Interviewer: The target is a chemotaxis protein from Paraburkholderia: MTNQITLEALQSLTHDQIARRLVLLSRVNETAMENAERFSDEAAKIAALARAIRRSGVSLVDRVAMLETIEQLATHAESEAALDRNCIEYFCDCTPDQWDYLEHQLNSTSDTLTTH

The starting antibody Fv is: VH: EVQLVQSGAEVKKPGSSVKVSCKASGGSFSNYAISWVRQAPGQGLEWMGGIVPTRGMTNYAQKFQGRVTITADESTSTAYMELSSLRSEDTAVYYCARMDLLTPVLDIWGQGTLVTVSS VL: NFMLTQPHSVSESPGKTVTISCTRSSGSIGDSYVYWYQQRPGSAPTTVIYRNDERFSGVPDRFSGSIDSSSNSASLTISGLKTEDEADYYCQSFDKSVKELVFGGGTKLTVL

Predicted starting complex, target first:
């Protein structure tokens, strides 16, 4: 709500300015999707290691090594999330409220922009 | 060792444009942004904007919106800042600085490019 | 939009301690990290402190950073002052509402 731009501000934008903002929002979405996929892969590896640690017949040395690998994967995932958040926060001039407003305006003028 | 090397000093007339380059040697832009910061003679530091070259994401300070364009070429590890409609108050040293996106701190600075705007 | 206000100049004798303040005009100083840069005459800035209180690589431990929420300010403290510490010092933070890096006005440190 607090970041929502006014209708007057959006109505002052040229077609080129609107197009650039839509491209930027698409790039933010692509970044978010790529990071979600990487996180899903890392979480699956952590879960597999955790299940392996619980199996009988695994040596203490191997259990310690698996725990170290889990820590490394979790630390990496934390760093990737911080990178993604800071990239979007510092270098995106479009907010979710701006995206919602633009989508609403486009739905009133073209159905082709409402299909996904 | 990563270094940022900027293009040379320029003398410009009011109303013209200047384009300053910033080449990263000894590294890539992965996980970094390039910011542009200027400093008028005897004055402080002023952020102009920046780019994340690997993602093509840009942001500009409101004061410069509409006059500044920041681009990057990943193949040459070079970022560019173009400032248009130059005025005498745009006379400054223009720095590029690498931002570590984890911190995010401006950890490596170019040597600066003096742009002088005079009649 | 907020501003970061620093004293224009500070001076102190070698071996003493100096503190440079950085006061945020609106919103909380704790809303975003504070960074400190040193700029010697004729040179580009270099990093001293990042994320409020962490020293950058190669920075002596006589440099320290802190945050004070009651005065809405950050501070750079230099103990055991040396003549080589004579420089301009800038604080920097991030304004989340307009997505801009904000620098303080800078403080000239003279070591007499």
């Amino acid at each position: 709500m607090t970041n929502q731009i006014t209708l007057e501000a959006l109505q002052s934008l040229t077609h080129d300015q609107i197009a650039r903002r839509l491209v930027l929002l698409s790039r933010v979405n692509e970044t978010a999707m790529e990071n979600a996929e990487r996180f899903s892969d890392e979480a699956a590896k952590i879960a597999a290691l955790a299940r392996a640690i619980r199996r009988s017949g695994v040596s203490l040395v191997d259990r310690v090594a698996m725990l170290e690998t889990i820590e490394q994967l979790a630390t990496h995932a934390e760093s990737e999330a911080a990178l993604d958040r800071n990239c979007i926060e510092y270098f995106c001039d479009c907010t979710p409220d701006q995206w919602d407003y633009l989508e609403h305006q486009l739905n009133s003028t073209s159905d082709t922009l409402t299909t996904h | 060792e990563v270094q940022l090397v900027q293009s040379g000093a320029e003398v410009k007339k009011p109303g013209s444009s200047v384009k300053v380059s910033c080449k990263a040697s000894g590294g890539s832009f992965s996980n970094y942004a390039i910011s542009w910061v200027r400093q008028a003679p005897g004055q402080g530091l002023e952020w102009m904007g920046g780019i994340v070259p690997t993602r093509g994401m840009t942001n500009y300070a409101q004061k410069f919106q509409g006059r500044v364009t920041i681009t990057a070429d990943e193949s040459t590890s070079t970022a560019y800042m173009e400032l248009s409609s130059l005025r005498s108050e745009d006379t400054a040293v223009y720095y590029c600085a690498r931002m570590d996106l984890l911190t995010p701190v401006l950890d490596i600075w170019g040597q600066g490019t003096l742009v002088t705007v005079s009649s | 939009n907020f501003m970061l206000t620093q004293p224009h100049s500070v001076s102190e004798s070698p071996g003493k301690t100096v503190t440079i303040s950085c006061t945020r005009s609106s919103g909380s100083i704790g809303d975003s990290y504070v960074y400190w840069y040193q700029q010697r005459p004729g040179s580009a800035p270099t990093t001293v402190i990042y994320r409020n209180d962490e020293r950058f690589s190669g920075v002596p431990d006589r440099f320290s950073g802190s945050i004070d929420s009651s005065s809405n300010s950050a501070s750079l403290t230099i103990s055991g002052l040396k003549t080589e510490d004579e420089a301009d010092y800038y604080c920097q933070s991030f304004d989340k509402s307009v997505k801009e890096l904000v620098f303080g006005g800078g403080t000239k440190l003279t070591v007499l």

Where does it sit?

Designer: On a mostly helical surface. Heavy-chain loops cover target L83, C87, Y90 and F91, while the light chain meets E89 and Y90. Numbering is sequential along each chain. Every structure and binding outcome here is computed, not measured.

Interviewer: Take heavy-chain N31T with light-chain F94N/L101V. N31 rests on target L83, F94 on E89 and Y90, and L101 on Y90. Would this mutant outcompete the starting sequence?

Designer: No, it is predicted to lose. No reliable placement emerges. Shrinking two hydrophobic neighbours of target Y90 may leave that ring poorly covered.

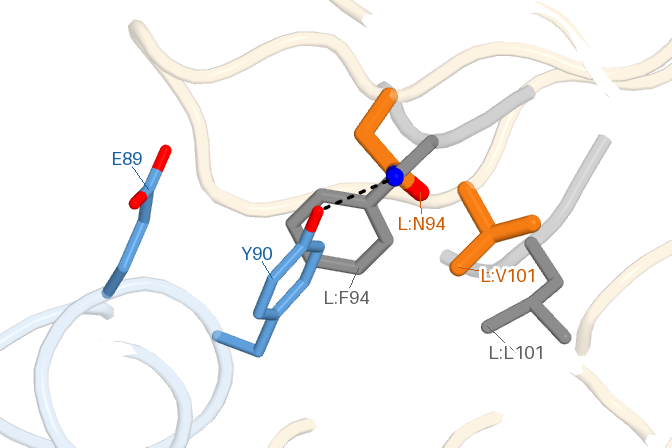
Light-chain F94N/L101V by target E89 and Y90, with old side chains gray, new ones orange and target residues blue. Throughout, dashed lines are the polar contacts of just the one model drawn; a bond that most other predictions lack is treated as absent in the text.

Interviewer: In heavy-chain N31M/R55K, N31 starts on target L83, while R55 touches T31 and C87, pairs with D84 and lies near positive R38. Does binding survive intact?

Designer: Yes, predicted binding is about the same, so the parent sequence stays. M31 keeps target L83, and K55 touches C87, pairs with E34 and makes a backbone hydrogen bond to R27. One salt bridge apparently substitutes for another.

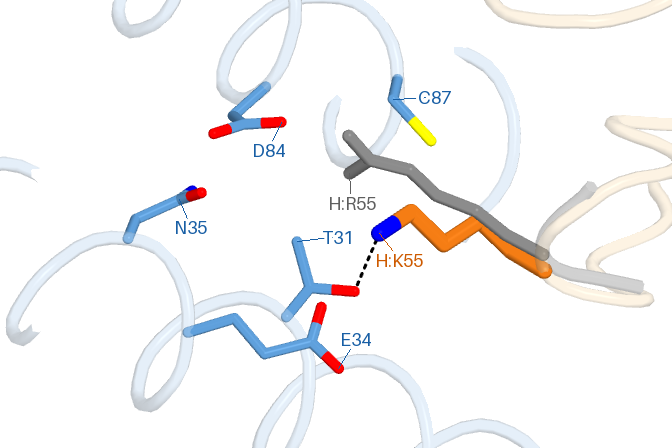
Heavy-chain R55K with target T31, E34, D84 and C87.

Interviewer: Consider heavy-chain I51W/G56H/L101V. I51 grazes target F91, G56 and L101 make backbone hydrogen bonds to R27 and N86 respectively, and L101 covers C87 and F91. Do these edits reduce the hold?

Designer: Yes, the modelled hold is reduced, and the new contacts are uncertain. Tryptophan and histidine may crowd their loop, or valine may be too short.

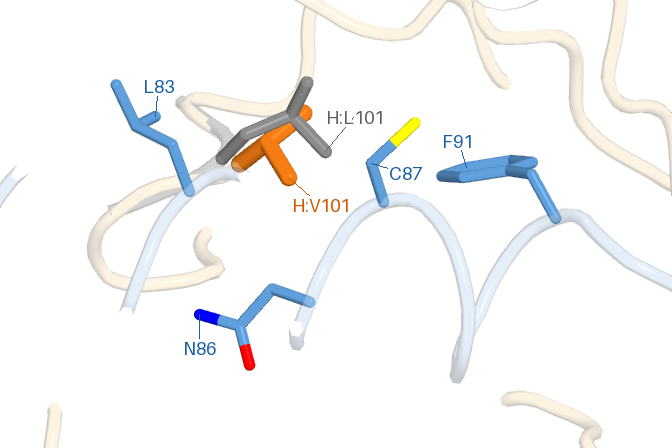
Heavy-chain L101V overlaid on the parent pose, with target N86, C87 and F91.

Interviewer: Heavy-chain N31W/P104G replaces the asparagine on target L83 and the proline against N86 and Y90. Is that expected to enhance or reduce affinity?

Designer: It is expected to reduce it. The mutant cannot be placed with confidence, but glycine could loosen the loop and uncover target Y90.

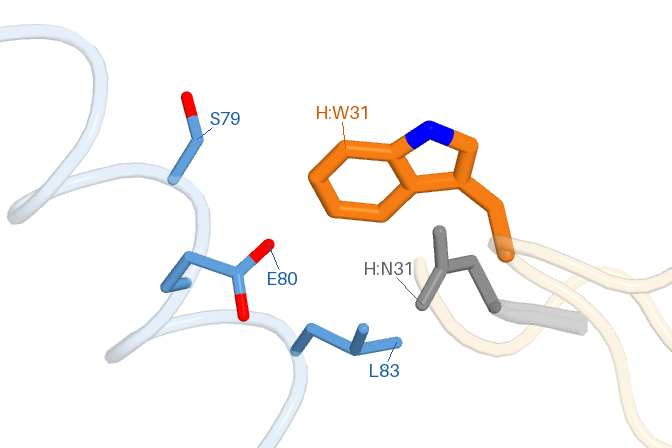
Heavy-chain N31W near target S79, E80 and L83.

Interviewer: Evaluate heavy-chain N31M with light-chain K99F. N31 touches target L83, and K99 hydrogen-bonds to the backbone of E89 and C92.

Designer: It probably underperforms the parent sequence, with no dependable geometry predicted. N31M is tolerated alongside R55K, so suspicion falls on phenylalanine, whose side chain cannot donate those hydrogen bonds.

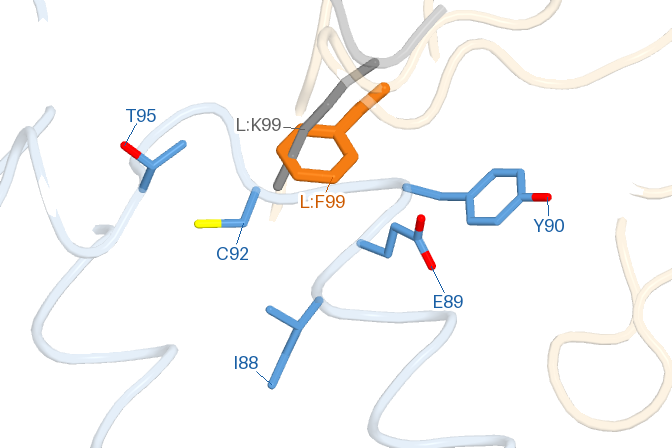
Light-chain K99F overlaid on the parent pose, with target E89 and C92.

Interviewer: Heavy-chain A33G/M99F changes two neighbours of target F91, with M99 also touching Y90. Would it outcompete the parent sequence?

Designer: Yes, the prediction says it would, and it becomes the parent sequence. F99 meets both target rings, while G33 only brushes F91. Heavy-chain T58 gains hydrogen bonds to target R20 and the F91 backbone, and N59 reaches D93. Heavy-chain G56 loses target R27, and light-chain L101 loses Y90. Glycine may make room for an aromatic cluster, though neither edit is isolated.

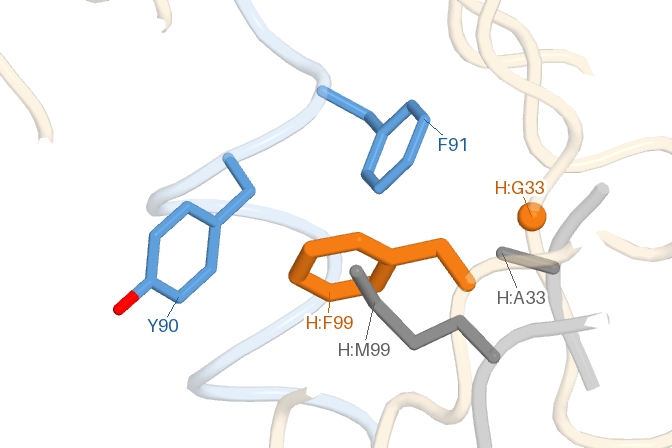
Heavy-chain A33G/M99F beside target Y90 and F91.

Interviewer: Take heavy-chain T54S/M57L with light-chain F56P. Only M57 has steady contacts, with target L24, R27, V28, C87, I88 and F91. Does binding survive intact?

Designer: No, it is predicted to weaken. L57 keeps just target C87 and F91. Heavy-chain T58 loses its backbone bond to F91, although G56 regains R27. The hydrophobic patch seems less well filled in this combination.

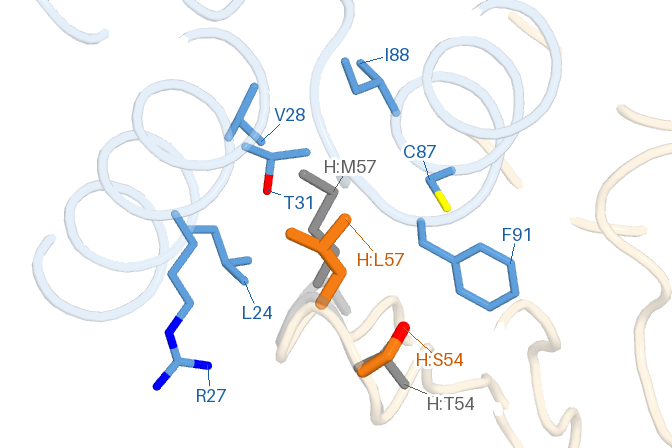
Heavy-chain T54S/M57L with target L24, V28, C87 and F91.

Interviewer: In heavy-chain R55F/N59H/P104N, the old arginine pairs with target D84, the asparagine bonds to the Y90 backbone, and the proline leans on Y90. Does this reduce the hold?

Designer: Yes, the predicted hold is greatly reduced, without a trustworthy pose. Removing a salt bridge while disturbing two contacts with target Y90 is probably too much.

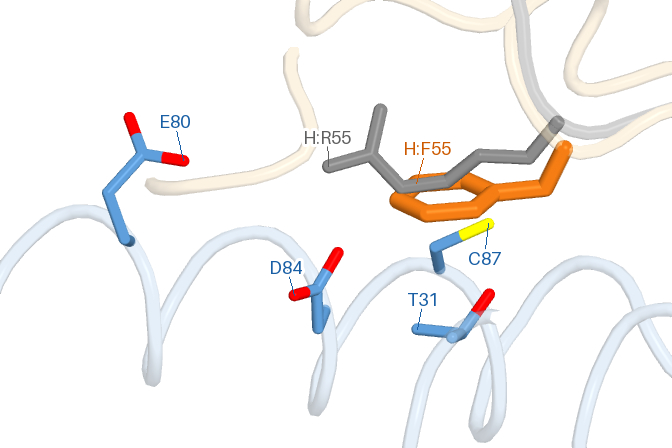
Heavy-chain R55F overlaid on the parent pose, with target T31, D84 and C87.

Interviewer: Heavy-chain G33V/M57Q/P104M alters the glycine skimming target F91, the methionine among L24, V28 and I88, and the proline on Y90. Should affinity rise or fall?

Designer: It is expected to fall sharply. The arrangement is unresolved, but glutamine brings a polar group to a greasy patch, and valine may crowd heavy-chain F99.

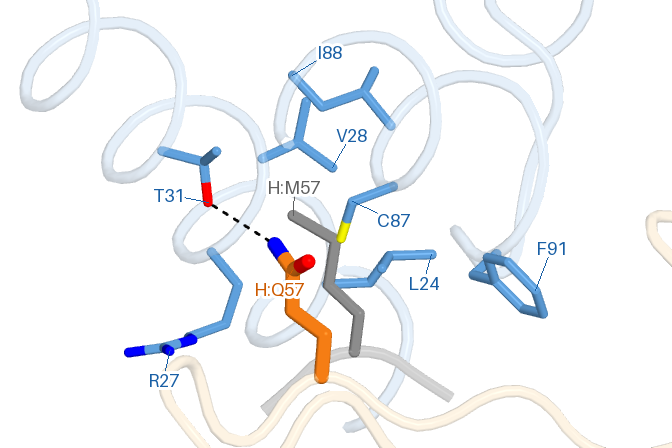
Heavy-chain M57Q with target L24, V28, I88 and F91.

Interviewer: Evaluate heavy-chain V52A/M57L with light-chain S32D. V52 touches target C87 and F91, M57 fills that same patch, and S32 has no steady partner.

Designer: It probably outperforms the parent sequence in predicted binding, and all three edits carry forward. A52 keeps target F91, and L57 reaches L24, R27, C87, I88, F91 and C92. Heavy-chain R55 adds target T31 and a salt bridge to E34, though it nears R38. Since M57L also appears in a losing mutant, context seems to matter: a smaller residue 52 may let leucine settle in. Light-chain D32 makes no lasting contact.

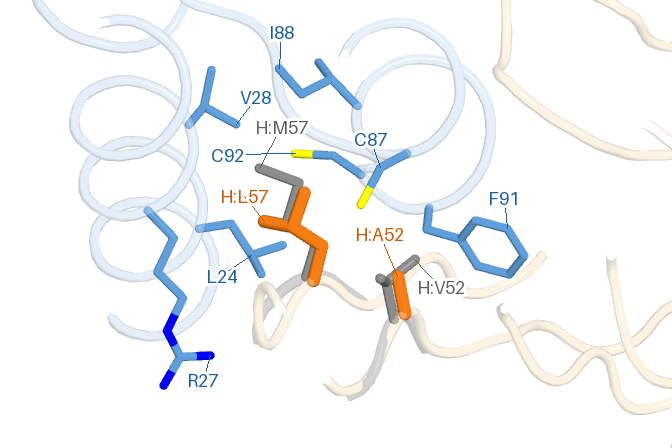
Heavy-chain V52A/M57L with target L24, C87, I88 and F91.

Interviewer: Consider heavy-chain A52V/T58L with light-chain K99N. A52 touches target F91, T58 bonds to R20 and F91, and K99 bonds to the backbone of I88, E89 and C92. Would this mutant outcompete the parent sequence?

Designer: No, it is predicted to lose badly, and its contacts cannot be assigned. Leucine lacks threonine's hydroxyl and asparagine lacks lysine's reach, so two polar anchors may fail together.

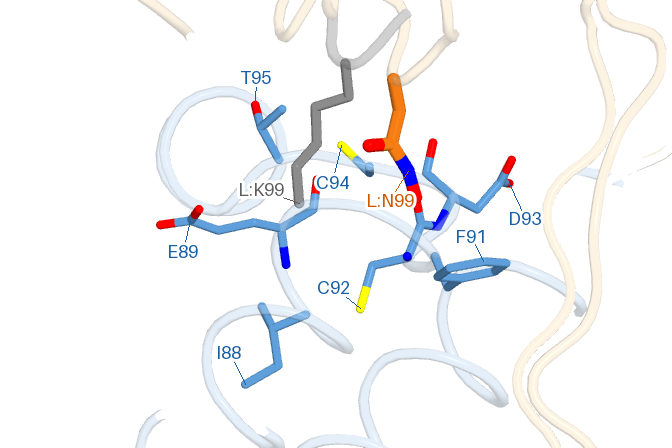
Light-chain K99N with target I88, E89, C92 and D93.

Interviewer: Take heavy-chain L106F with light-chain F56P/S97T. S97 grazes target Q4, and the others have no consistent contact. Does binding survive intact?

Designer: Yes, and it is predicted to improve, making this the parent sequence. T97 only brushes target M1 and N3, while F106 and P56 still lack steady partners. The contacts do not explain the gain.

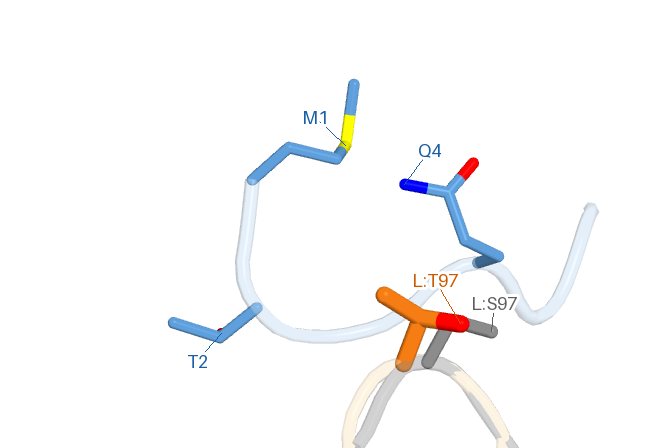
Light-chain S97T near target M1, T2 and Q4.

Interviewer: In heavy-chain I34F/N59K/L101I, I34 skims target F91, N59 bonds to the Y90 backbone, and L101 covers L83, N86, C87 and F91. Do the edits loosen the hold?

Designer: Yes, the computed hold is far weaker. F34 and I101 keep the old contacts, while K59 gains a salt bridge to target D93 but loses the Y90 bond. Heavy-chain R55 shifts from target T31 and E34 to E80 and L83, and N31 leaves L83. The new charge pairs apparently cannot repay those losses.

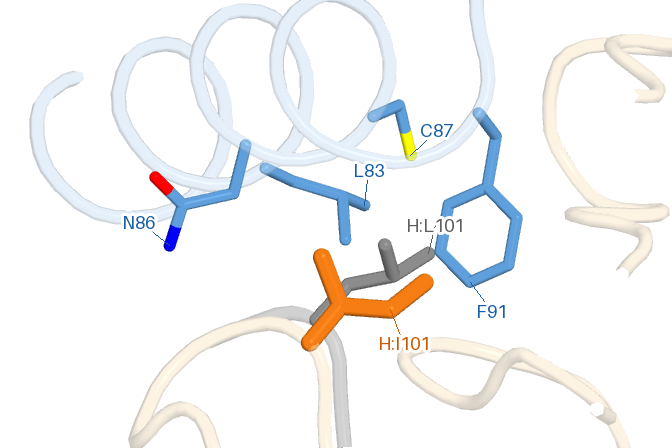
Heavy-chain L101I against target L83, N86, C87 and F91.

Interviewer: Heavy-chain I51Q/A52P/L101D changes three residues around target F91: I51 barely reaches it, A52 rests on it, and L101 spans from it to L83. Is that expected to enhance or reduce affinity?

Designer: A large reduction is expected, with no convincing placement. Aspartate would put charge against a hydrophobic surface, and proline may distort its loop.

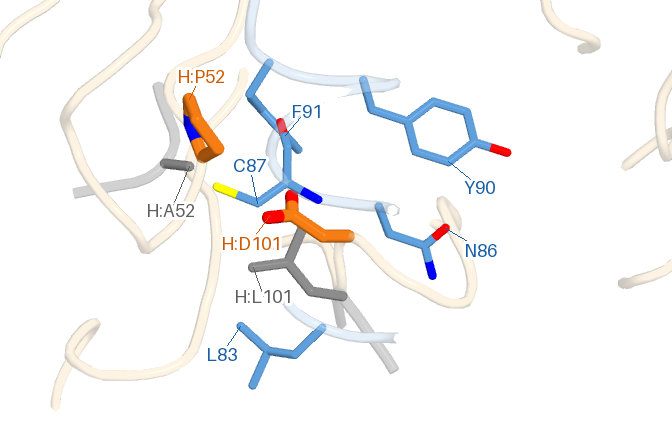
Heavy-chain A52P/L101D overlaid on the parent pose, with target L83, C87 and F91.

Interviewer: Evaluate heavy-chain R55T/G56Y with light-chain T97D. R55 pairs with target E34 and D84, G56 makes a backbone bond to R27, and T97 brushes M1 and N3.

Designer: It probably underperforms the parent sequence by a wide margin, and the predicted pose is unreliable. Threonine cannot form those salt bridges, and tyrosine may not fit where glycine does.

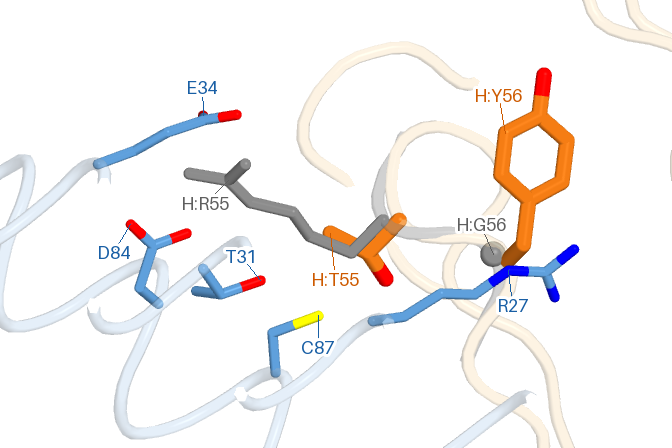
Heavy-chain R55T/G56Y overlaid on the parent pose, with target R27, E34 and D84.

Interviewer: Which design is best overall?

Designer: The one carrying heavy-chain A33G/V52A/M57L/M99F/L106F and light-chain S32D/F56P/S97T. Its predicted binding is far better than the starting sequence's, with moderate confidence in the interface: VH: EVQLVQSGAEVKKPGSSVKVSCKASGGSFSNYGISWVRQAPGQGLEWMGGIAPTRGLTNYAQKFQGRVTITADESTSTAYMELSSLRSEDTAVYYCARFDLLTPVFDIWGQGTLVTVSS VL: NFMLTQPHSVSESPGKTVTISCTRSSGSIGDDYVYWYQQRPGSAPTTVIYRNDERPSGVPDRFSGSIDSSSNSASLTISGLKTEDEADYYCQSFDKTVKELVFGGGTKLTVL

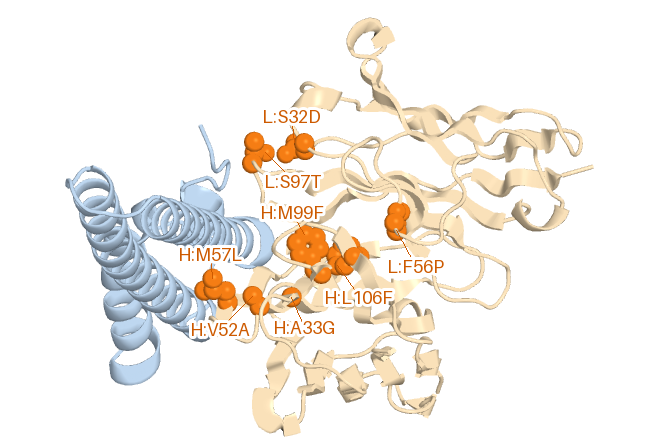
The final complex, with the target pale blue, the binder pale orange and side chains that differ from the start as orange spheres.

Interviewer: What does this target want from a binder?

Designer: The predictions favor snug hydrophobic cover around target C87, Y90 and F91. In the heavy chain, that means aromatic F99 paired with tiny G33, L57 paired with small A52, and L101 and P104 along the helix.

Around that core, they favor a positive side chain at heavy-chain 55 for target E34 or D84, with glycine beside it at 56. Heavy-chain T58 and N59 and light-chain K99 supply hydrogen bonds to the target backbone between I88 and C92, and T58 also holds R20.

They disfavor combinations that put polar or charged groups into the core, remove those anchors or replace heavy-chain P104. Because every mutant carries several edits, each single-position preference remains an inference.